# Tuning an antibody against a BglG family antiterminator

The target is a bacterial BglG family transcriptional antiterminator.

Target sequence: MVKNKTGVSLPEDEAGFIALHIVNAELNEEMPNIINITKVMQEILSIVKYHFKIEFSEESLHYYRFVTHLKFFAQRLFNGTHMESQDDFLLDTVKEKYHRTYECTKKIQTYIEREYEHKLTSDELLYLTIHIERVVKQA

Starting antibody Fv, numbered sequentially along each chain: VH: QVQLQESGPGLVKPSETLSLTCTVSGFSVTDYFLHWVRQAPGKGLEWLGVISTSGKTRYNTPFTSRLTISVDTSKNQFSLKLSSVTAADTAVYYCARVTLKYFSHWGQGTLVTVSS VL: EIVLTQSPDFQSVTPKEKVTITCRASQSVGRKLHWYQQKPDQSPKLLIKHISTLVSGIPSRFSGSGSGTDFTLTINSLEAEDAATYYCQQHLNYPLTFGQGTKLEIK

The two are predicted to dock like this:
């Protein structure tokens, strides 16, 4: 039950609304940049939904875990704490094995470069691809 | 440690080409959007242009016919060439790195004087 | 082109007092509005990104606020080392633009 404003609702689907509520509750205690983090998470969720033509279930533990991973991704993005690329060969393997999911990750990269002029590192690409693959295979 | 450092001639004659190089360390020139900004003595900051991670460039309108920004990946450098300079191009020139659409790191700046 | 107009151009201030600098954009810049500090003979230094997010290592006496077209940089208890020129900058649309600057001096 995430909506109790008088006649006002956010213009986002049920899955996006639940993700926003969870992030805001967790971030208000620790992070000042909640608006940017929430926007990135919402757009990534939208890109995944449209790429795979799926709907997310807010009752799914797998969806909740995915949203949590998106939160950590966006937190690192806006705090400037980038993981160093440790193994580019692993990304090459993931590109081959999970091609359709990697194509989704490339759309996310295009969004991030367009909106924030930031190139995702190999580790960031790997992180997104693995977690998108996991959540999509359960839908 | 992230560092950017401008280098090039401090004096350039009118009508010639101003050429500067930014040498970077702690990151690859192909991983960030890289910008040039200048500041005339006693004046504010003026954005000149950018080169993207894919090598695409965008220049501020007054400079579109005179400005070239390029990357040398083998030397981990990017450069600025400004042709047909006049005294109005006298300024401190900065290279800068962008992420998340803000200038996260700046070079120390180098003064270029355009004079006979 | 998005024009950023800062106010005031110059201010002489007493240590420990509150300082407010405004930046008005000719059109909305979303959240892509940032503040830089520049001391004499130095390069600009990022203070605040995305309107209100304080950069790591910047003293908590600095804060930013605003939305849309009207933005404010606040220094809540001015210290001597805060004497500098301050610039707002937008990164929503090319060409990227800066405010004309606000110079703070210590009385």
């Amino acid at each position: 039950m995430v909506k109790n404003k008088t006649g006002v609702s956010l213009p986002e689907d049920e899955a996006g609304f639940i993700a926003l509520h969870i992030v805001n509750a967790e971030l208000n205690e620790e992070m000042p940049n909640i608006i940017n983090i929430t926007k990135v998470m919402q757009e990534i969720l939208s890109i995944v939904k449209y790429h795979f033509k799926i709907e997310f279930s807010e009752e799914s533990l797998h969806y909740y875990r995915f949203v949590t991973h998106l939160k950590f991704f966006a937190q690192r993005l806006f705090n400037g704490t980038h993981m160093e690329s440790q193994d580019d060969f692993l990304l090459d393997t993931v590109k081959e094995k999970y091609h359709r999911t990697y194509e989704c990750t490339k759309k996310i990269q295009t969004y991030i470069e367009r909106e924030y002029e930031h190139k995702l590192t190999s580790d960031e690409l790997l992180y997104l691809t693995i977690h998108i693959e996991r959540v999509v295979k359960q839908a | 440690q992230v560092q950017l450092q401008e280098s090039g001639p401090g004096l350039v004659k009118p009508s010639e080409t101003l050429s500067l190089t930014c040498t970077v360390s702690g990151f690859s020139v192909t991983d960030y959007f890289l910008h040039w900004v200048r500041q005339a003595p006693g004046k504010g900051l003026e954005w000149l242009g950018v080169i993207s991670t894919s090598g695409k460039t965008r220049y501020n309108t007054p400079f579109t016919s005179r400005l070239t920004i390029s990357v040398d990946t083998s030397k981990n450098q990017f450069s600025l060439k400004l042709s047909s300079v006049t005294a109005a191009d006298t300024a401190v020139y900065y290279c800068a790195r962008v992420t998340l659409k803000y200038f996260s790191h700046w070079g120390q700046g180098t003064l270029v004087t355009v004079s006979s | 082109e998005i024009v950023l107009t800062q106010s005031p151009d110059f201010q002489s201030v007493t240590p420990k007092e509150k300082v407010t600098i405004t930046c008005r954009a000719s059109q909305s810049v979303g959240r892509k509005l940032h503040w830089y500090q520049q001391k004499p003979d130095q390069s600009p230094k990022l203070l605040i990104k995305h309107i209100s997010t304080l950069v790591s290592g910047i003293p908590s006496r600095f804060s930013g606020s605003g939305s849309g077209t009207d933005f404010t940089l606040t220094i809540n208890s001015l210290e001597a080392e805060d004497a500098a020129t301050y610039y707002c900058q937008q990164h929503l649309n090319y060409p990227l633009t800066f405010g004309q600057g606000t110079k703070l001096e210590i009385k």

Every structure and outcome here is predicted, and none comes from measurement.

## The heavy-chain loops

Round 1. Heavy Phe33 rests against target Glu117. What does Phe33→His do?

Result: The variant ranks lower than the start, and its position on the target is uncertain. The smaller, more polar ring may cover the glutamate less well.

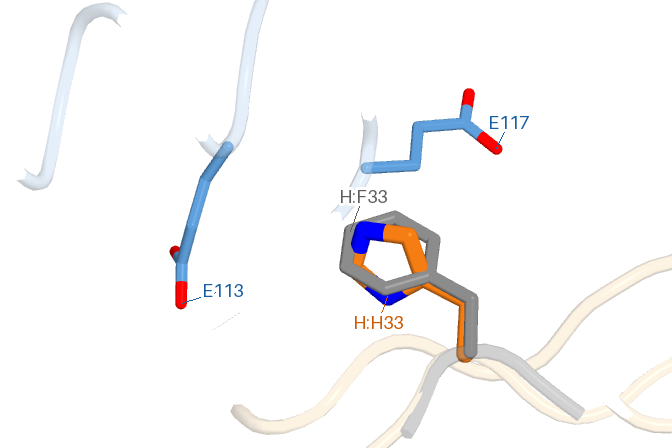
Heavy Phe33→His overlaid on the earlier pose near target Glu113 and Glu117, with the old side chain gray, the new one orange and target residues blue. Only one of the repeated predictions is pictured each time, with dashes for its possible hydrogen bonds; the text follows the consensus of the predictions, so the two can differ.

Round 2. Heavy Thr53 hydrogen-bonds to target Glu113 and touches Lys119. How does Thr53→Ile fare?

Result: It is predicted to bind worse, with no reliable placement. Isoleucine lacks threonine's hydrogen-bonding hydroxyl, which may matter in this background.

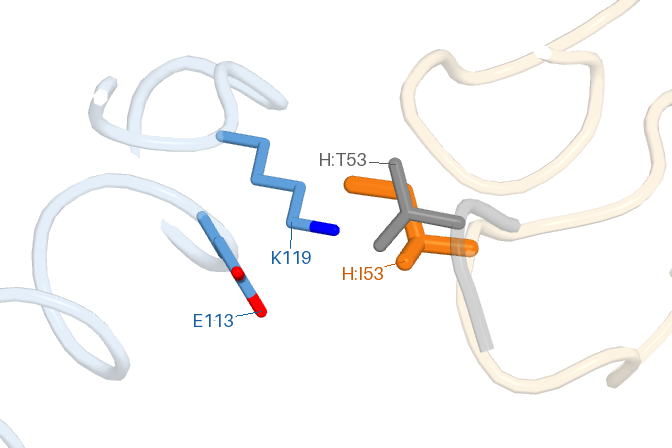
Heavy Thr53→Ile beside target Glu113 and Lys119.

Round 3. Heavy Val98 grazes target Glu117, while heavy Leu100 nestles among target Leu77, Phe78, Tyr116 and His118. What follows from Val98→Leu with Leu100→Ala?

Result: The pair underperforms in silico and yields no dependable structure, so the start stays in place. Alanine probably leaves that largely hydrophobic patch underfilled, though either mutation could be responsible.

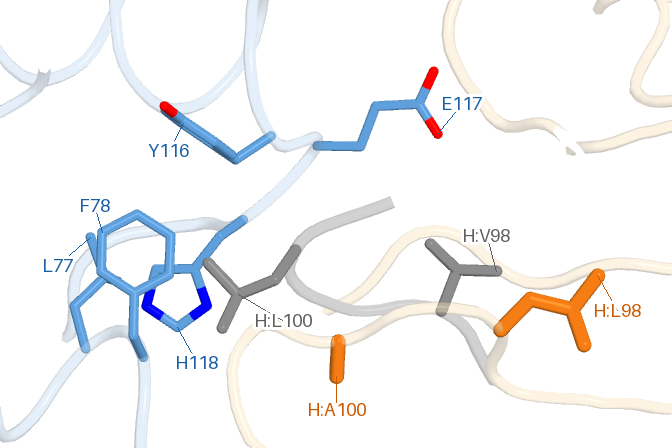
Heavy Leu100→Ala and Val98→Leu overlaid on the earlier pose, with target Leu77, Phe78, Tyr116, Glu117 and His118.

## The light chain beside target Asn36

Round 4. Light Arg31 lies against Ile35 in a target helix. What happens with Arg31→Thr?

Result: This ranks higher and becomes the best design so far. Light Thr31 touches target Pro32 and Asn36 and hydrogen-bonds to the latter, while light Ile51 also reaches Pro32. A short polar side chain may let the helix settle closer.

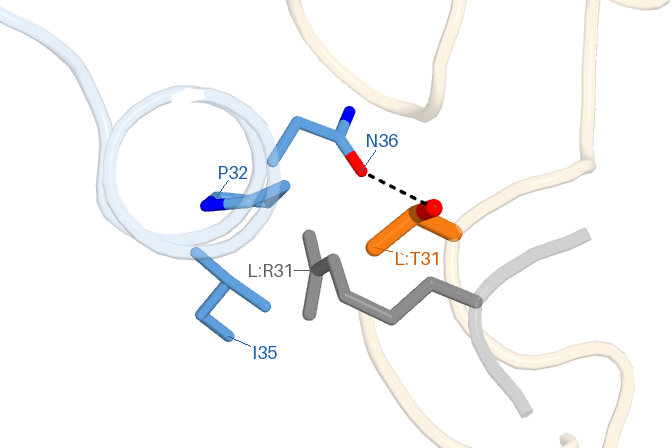
Light Arg31→Thr with target Pro32, Ile35 and Asn36.

## Around the target's Glu117 loop

Round 5. Heavy Thr53 contacts target Glu113 and Lys119, heavy Thr99 hydrogen-bonds to target His118, and heavy Lys101 runs along target Glu115, Tyr116 and Glu117. What comes of combining Thr53→Ile, Thr99→Asp and Lys101→Thr?

Result: The predicted effect is positive, and all three carry forward. Ile53 presses against Glu113 and Lys119, Asp99 both bonds to and packs against His118, and Thr101 retains a backbone hydrogen bond with Tyr116. Target Glu117 gains a hydrogen bond from heavy His35 and packing from heavy Val98, while light Lys49 loses its bond to target Phe78's backbone.

The target loop may be seated more snugly, but no single mutation can take the credit. Ile53 ranks worse alone in round 2, so its companions either offset its cost or change its fit.

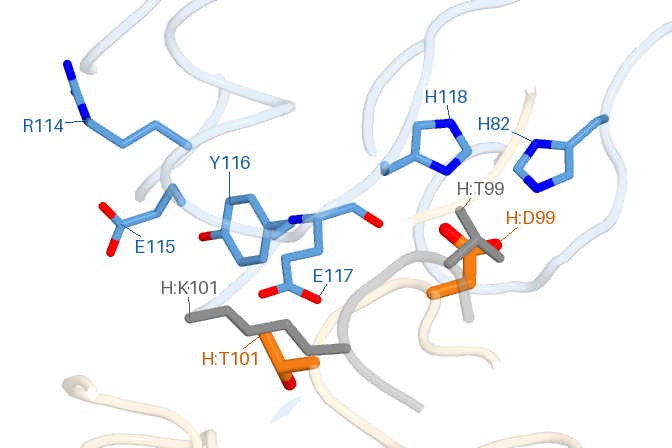
Heavy Lys101→Thr and Thr99→Asp beside the target stretch from Arg114 to His118.

Round 6. Heavy His35 now hydrogen-bonds to target Glu117. What is the effect of His35→Asn?

Result: The design ranks far worse and cannot be placed with confidence. Asparagine can also donate hydrogen bonds, but may be too short to make this one.

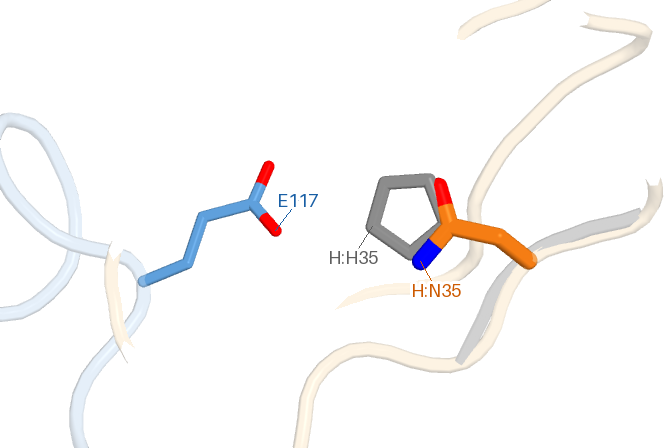
Heavy His35→Asn overlaid on the earlier pose, with target Glu117.

Round 7. Light Thr53 skims target Glu30, and light His91 both hydrogen-bonds to and leans on target Glu117. How do Thr53→Gln and His91→Asn perform?

Result: Together they rank lower. Gln53 only brushes target Glu30 and Asn33. Asn91 keeps the hydrogen bond without the packing, and heavy Leu100 stops packing against target Tyr116. A looser fit around the loop is a plausible cause.

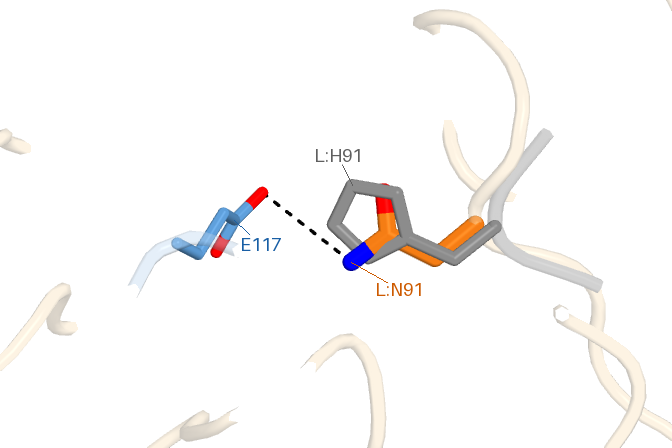
Light His91→Asn beside target Glu117.

Round 8. Heavy Asp99 bonds to and rests on target His118, whereas light Leu96 has no consistent target contact. What about heavy Asp99→Thr with light Leu96→Arg?

Result: The pair outperforms the best design so far in silico and replaces it. Arg96 forms a salt bridge with target Glu117, and the restored Thr99 keeps just the hydrogen bond to His118. Light Tyr94 loses its bond to Glu117, and heavy Leu100 its packing against target Tyr116. The new charge pairing may outweigh these losses, although it is not tested alone.

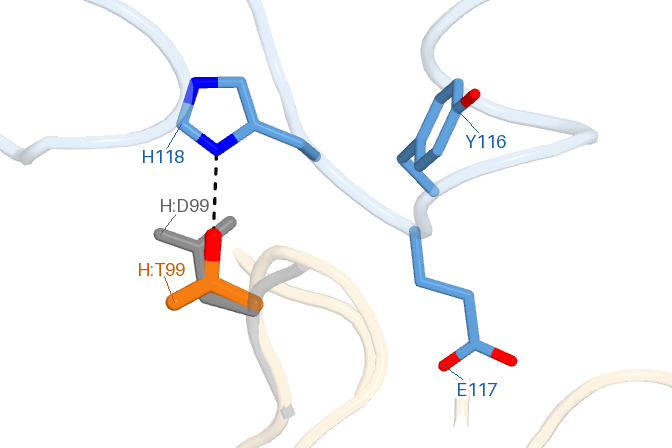
Heavy Asp99→Thr with target Tyr116, Glu117 and His118.

## The CDR1 loops and their neighbors

Round 9. Heavy Thr30 lightly contacts target Lys119, and light Thr31 fits against target Pro32, Ile35 and Asn36. What do heavy Thr30→Tyr and light Thr31→Tyr bring?

Result: The predicted effect is negative. Tyr30 remains marginal, while Tyr31 touches only Ile35, giving up the Asn36 hydrogen bond. Light Ile51 also parts from Pro32. Like the original arginine, a bulky tyrosine may hold the helix away.

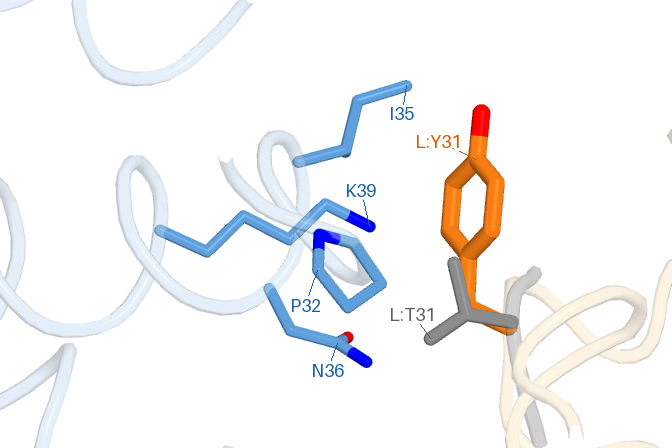
Light Thr31→Tyr with target Pro32, Ile35, Asn36 and Lys39.

Round 10. Heavy His35 still hydrogen-bonds to target Glu117. How does His35→Lys compare?

Result: Lysine is predicted to bind worse. It makes a salt bridge with Glu117, and light Tyr94 regains its bond there, but heavy Asp31 loses packing against target Lys119. The contacts do not clearly explain the drop. Perhaps another positive charge is hard to accommodate where light Arg96 already pairs with the glutamate.

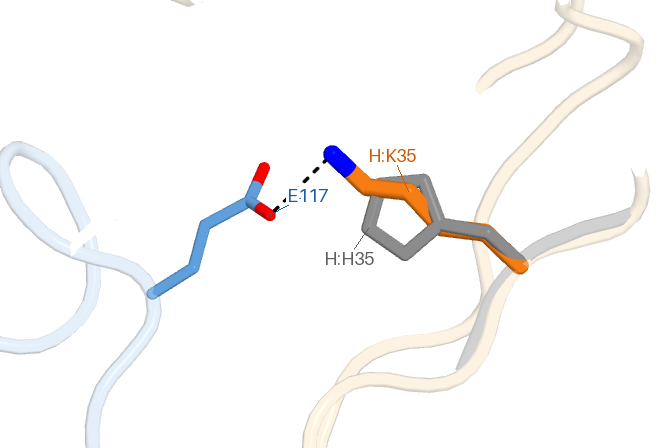
Heavy His35→Lys beside target Glu117.

Round 11. Heavy Phe33 now covers target Glu113 and Glu117, and heavy Thr99 hydrogen-bonds to target His118. Where do Phe33→Ile and Thr99→Leu lead?

Result: The variant ranks far lower, with no trustworthy arrangement to inspect. Losing the flat ring, the polar partner for His118, or both could account for it.

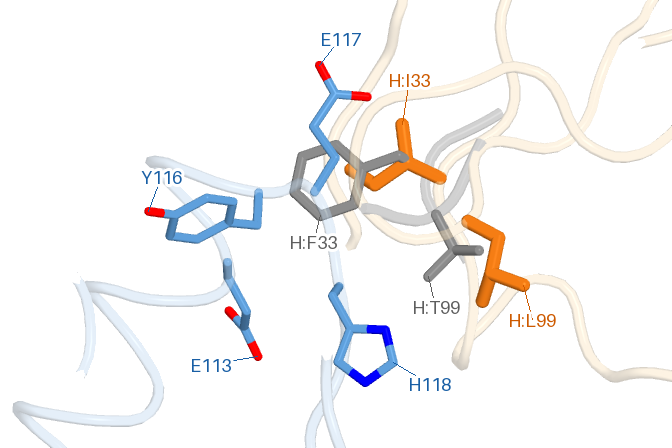
Heavy Phe33→Ile and Thr99→Leu overlaid on the earlier pose, with target Glu113, Tyr116, Glu117 and His118.

## Across the center and rim

Round 12. Heavy Val98 touches target Glu117, light His50 sits against target Phe78, and light Ser52 hydrogen-bonds to target Glu30. What happens with Val98→Lys, His50→Asn and Ser52→Arg?

Result: Predicted binding is far worse, and the complex is uncertain. Long charged side chains may crowd sites that held small ones, and asparagine offers Phe78 no ring. These effects cannot be separated here.

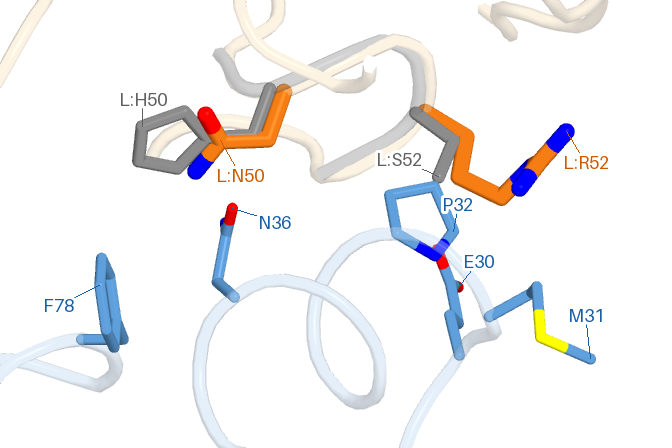
Light His50→Asn and Ser52→Arg overlaid on the earlier pose, near target Glu30, Pro32, Asn36 and Phe78.

Round 13. Target Glu117 meets heavy Val98 through packing and light Arg96 through a salt bridge. How do Val98→Ile and Arg96→Tyr fare?

Result: They underperform by a wide margin in silico, leaving the new contacts unresolved. Removing the positive charge is a likely cost, though extra bulk at heavy position 98 could contribute.

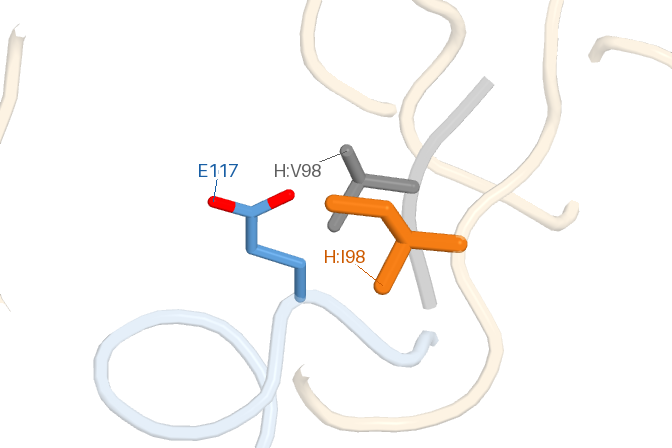
Heavy Val98→Ile beside target Glu117.

Round 14. Heavy Asp31 forms a salt bridge with target Lys119, light Lys32 forms one with target Glu115 while touching Tyr116, and light Ser52 bonds to target Glu30. What do Asp31→Tyr, Lys32→Val and Ser52→Met do?

Result: This combination ranks far worse and has no convincing placement. All three mutations remove a charged or small polar partner of a charged target residue, which suggests that these pairings matter collectively.

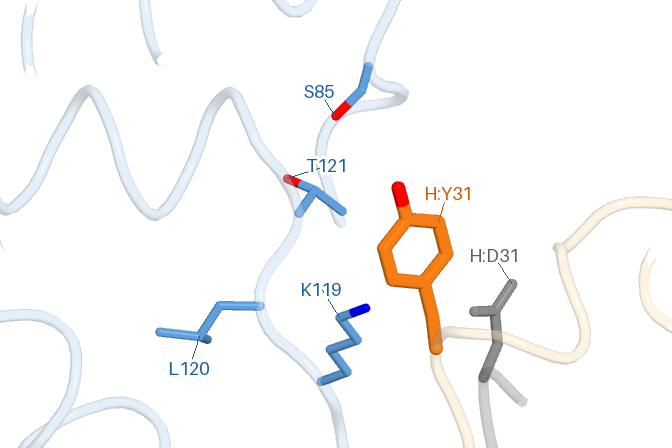
Heavy Asp31→Tyr with target Ser85, Lys119, Leu120 and Thr121.

Round 15. With heavy Phe33 spanning target Glu113 and Glu117, what does Phe33→His do in the present background?

Result: As in round 1, it ranks lower. His33 stays against Glu117 but loses Glu113, supporting the idea that the larger ring fits this surface better.

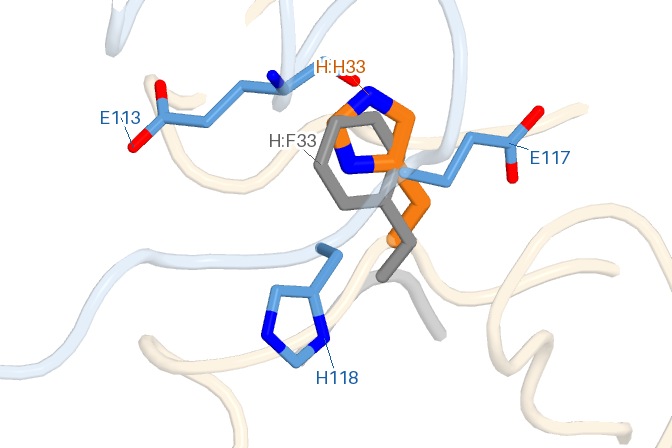
Heavy Phe33→His with target Glu113, Glu117 and His118.

Round 16. Heavy Leu100 lies among target Leu77, Phe78 and His118, and light Arg96 pairs with target Glu117. What follows from Leu100→Val with Arg96→Gln?

Result: The predicted effect is strongly negative, and no reliable structure emerges. Valine has less reach than leucine and glutamine has no charge, so either could weaken the interface.

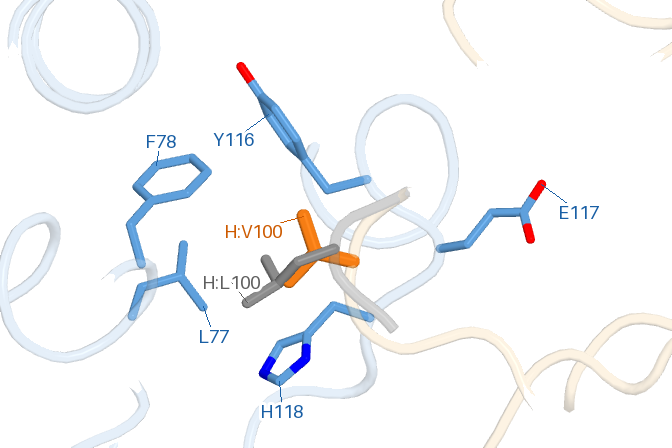
Heavy Leu100→Val overlaid on the earlier pose, with target Leu77, Phe78, Tyr116, Glu117 and His118.

## The whole interface

The best design overall comes from round 8 and ranks far higher than the start, with a confidently predicted interface. It carries heavy Thr53→Ile and Lys101→Thr, plus light Arg31→Thr and Leu96→Arg.

Final sequence: VH: QVQLQESGPGLVKPSETLSLTCTVSGFSVTDYFLHWVRQAPGKGLEWLGVISISGKTRYNTPFTSRLTISVDTSKNQFSLKLSSVTAADTAVYYCARVTLTYFSHWGQGTLVTVSS VL: EIVLTQSPDFQSVTPKEKVTITCRASQSVGTKLHWYQQKPDQSPKLLIKHISTLVSGIPSRFSGSGSGTDFTLTINSLEAEDAATYYCQQHLNYPRTFGQGTKLEIK

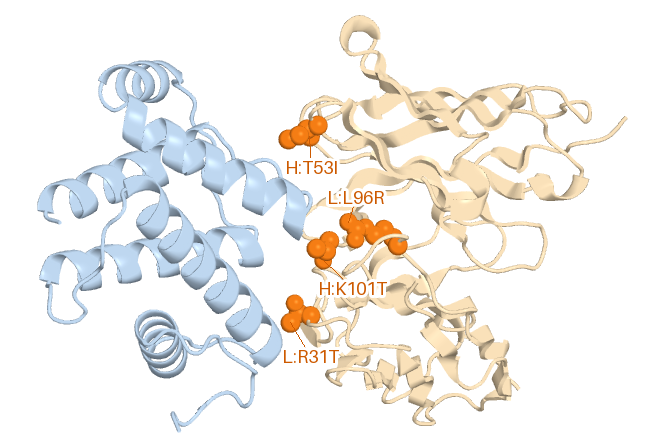
The final complex, with the target pale blue, the binder pale orange and side chains that differ from the start as orange spheres.

The predictions favor a binder that surrounds target Glu117, with a positive charge from light Arg96, hydrogen-bonding histidines at heavy 35 and light 91, and packing from aromatic heavy Phe33 and compact heavy Val98. Nearby, they favor a hydrophobic leucine at heavy 100 against target Leu77 and Phe78, a small polar residue at heavy 99 for target His118, and backbone bonds from heavy 100 and 101 to target Tyr116.

Farther out, the preferred design has a short hydrogen-bonding side chain at light 31 facing target Asn36. It also keeps heavy Asp31, light Lys32 and light Ser52 opposite target Lys119, Glu115 and Glu30, respectively.

The predictions argue against bulk at light 31, shorter side chains at heavy 100, smaller ones at heavy 33 and the removal of charged partners, though much of that evidence comes from combined mutations. Nor do they reward every added salt bridge: at heavy 35, histidine ranks above lysine.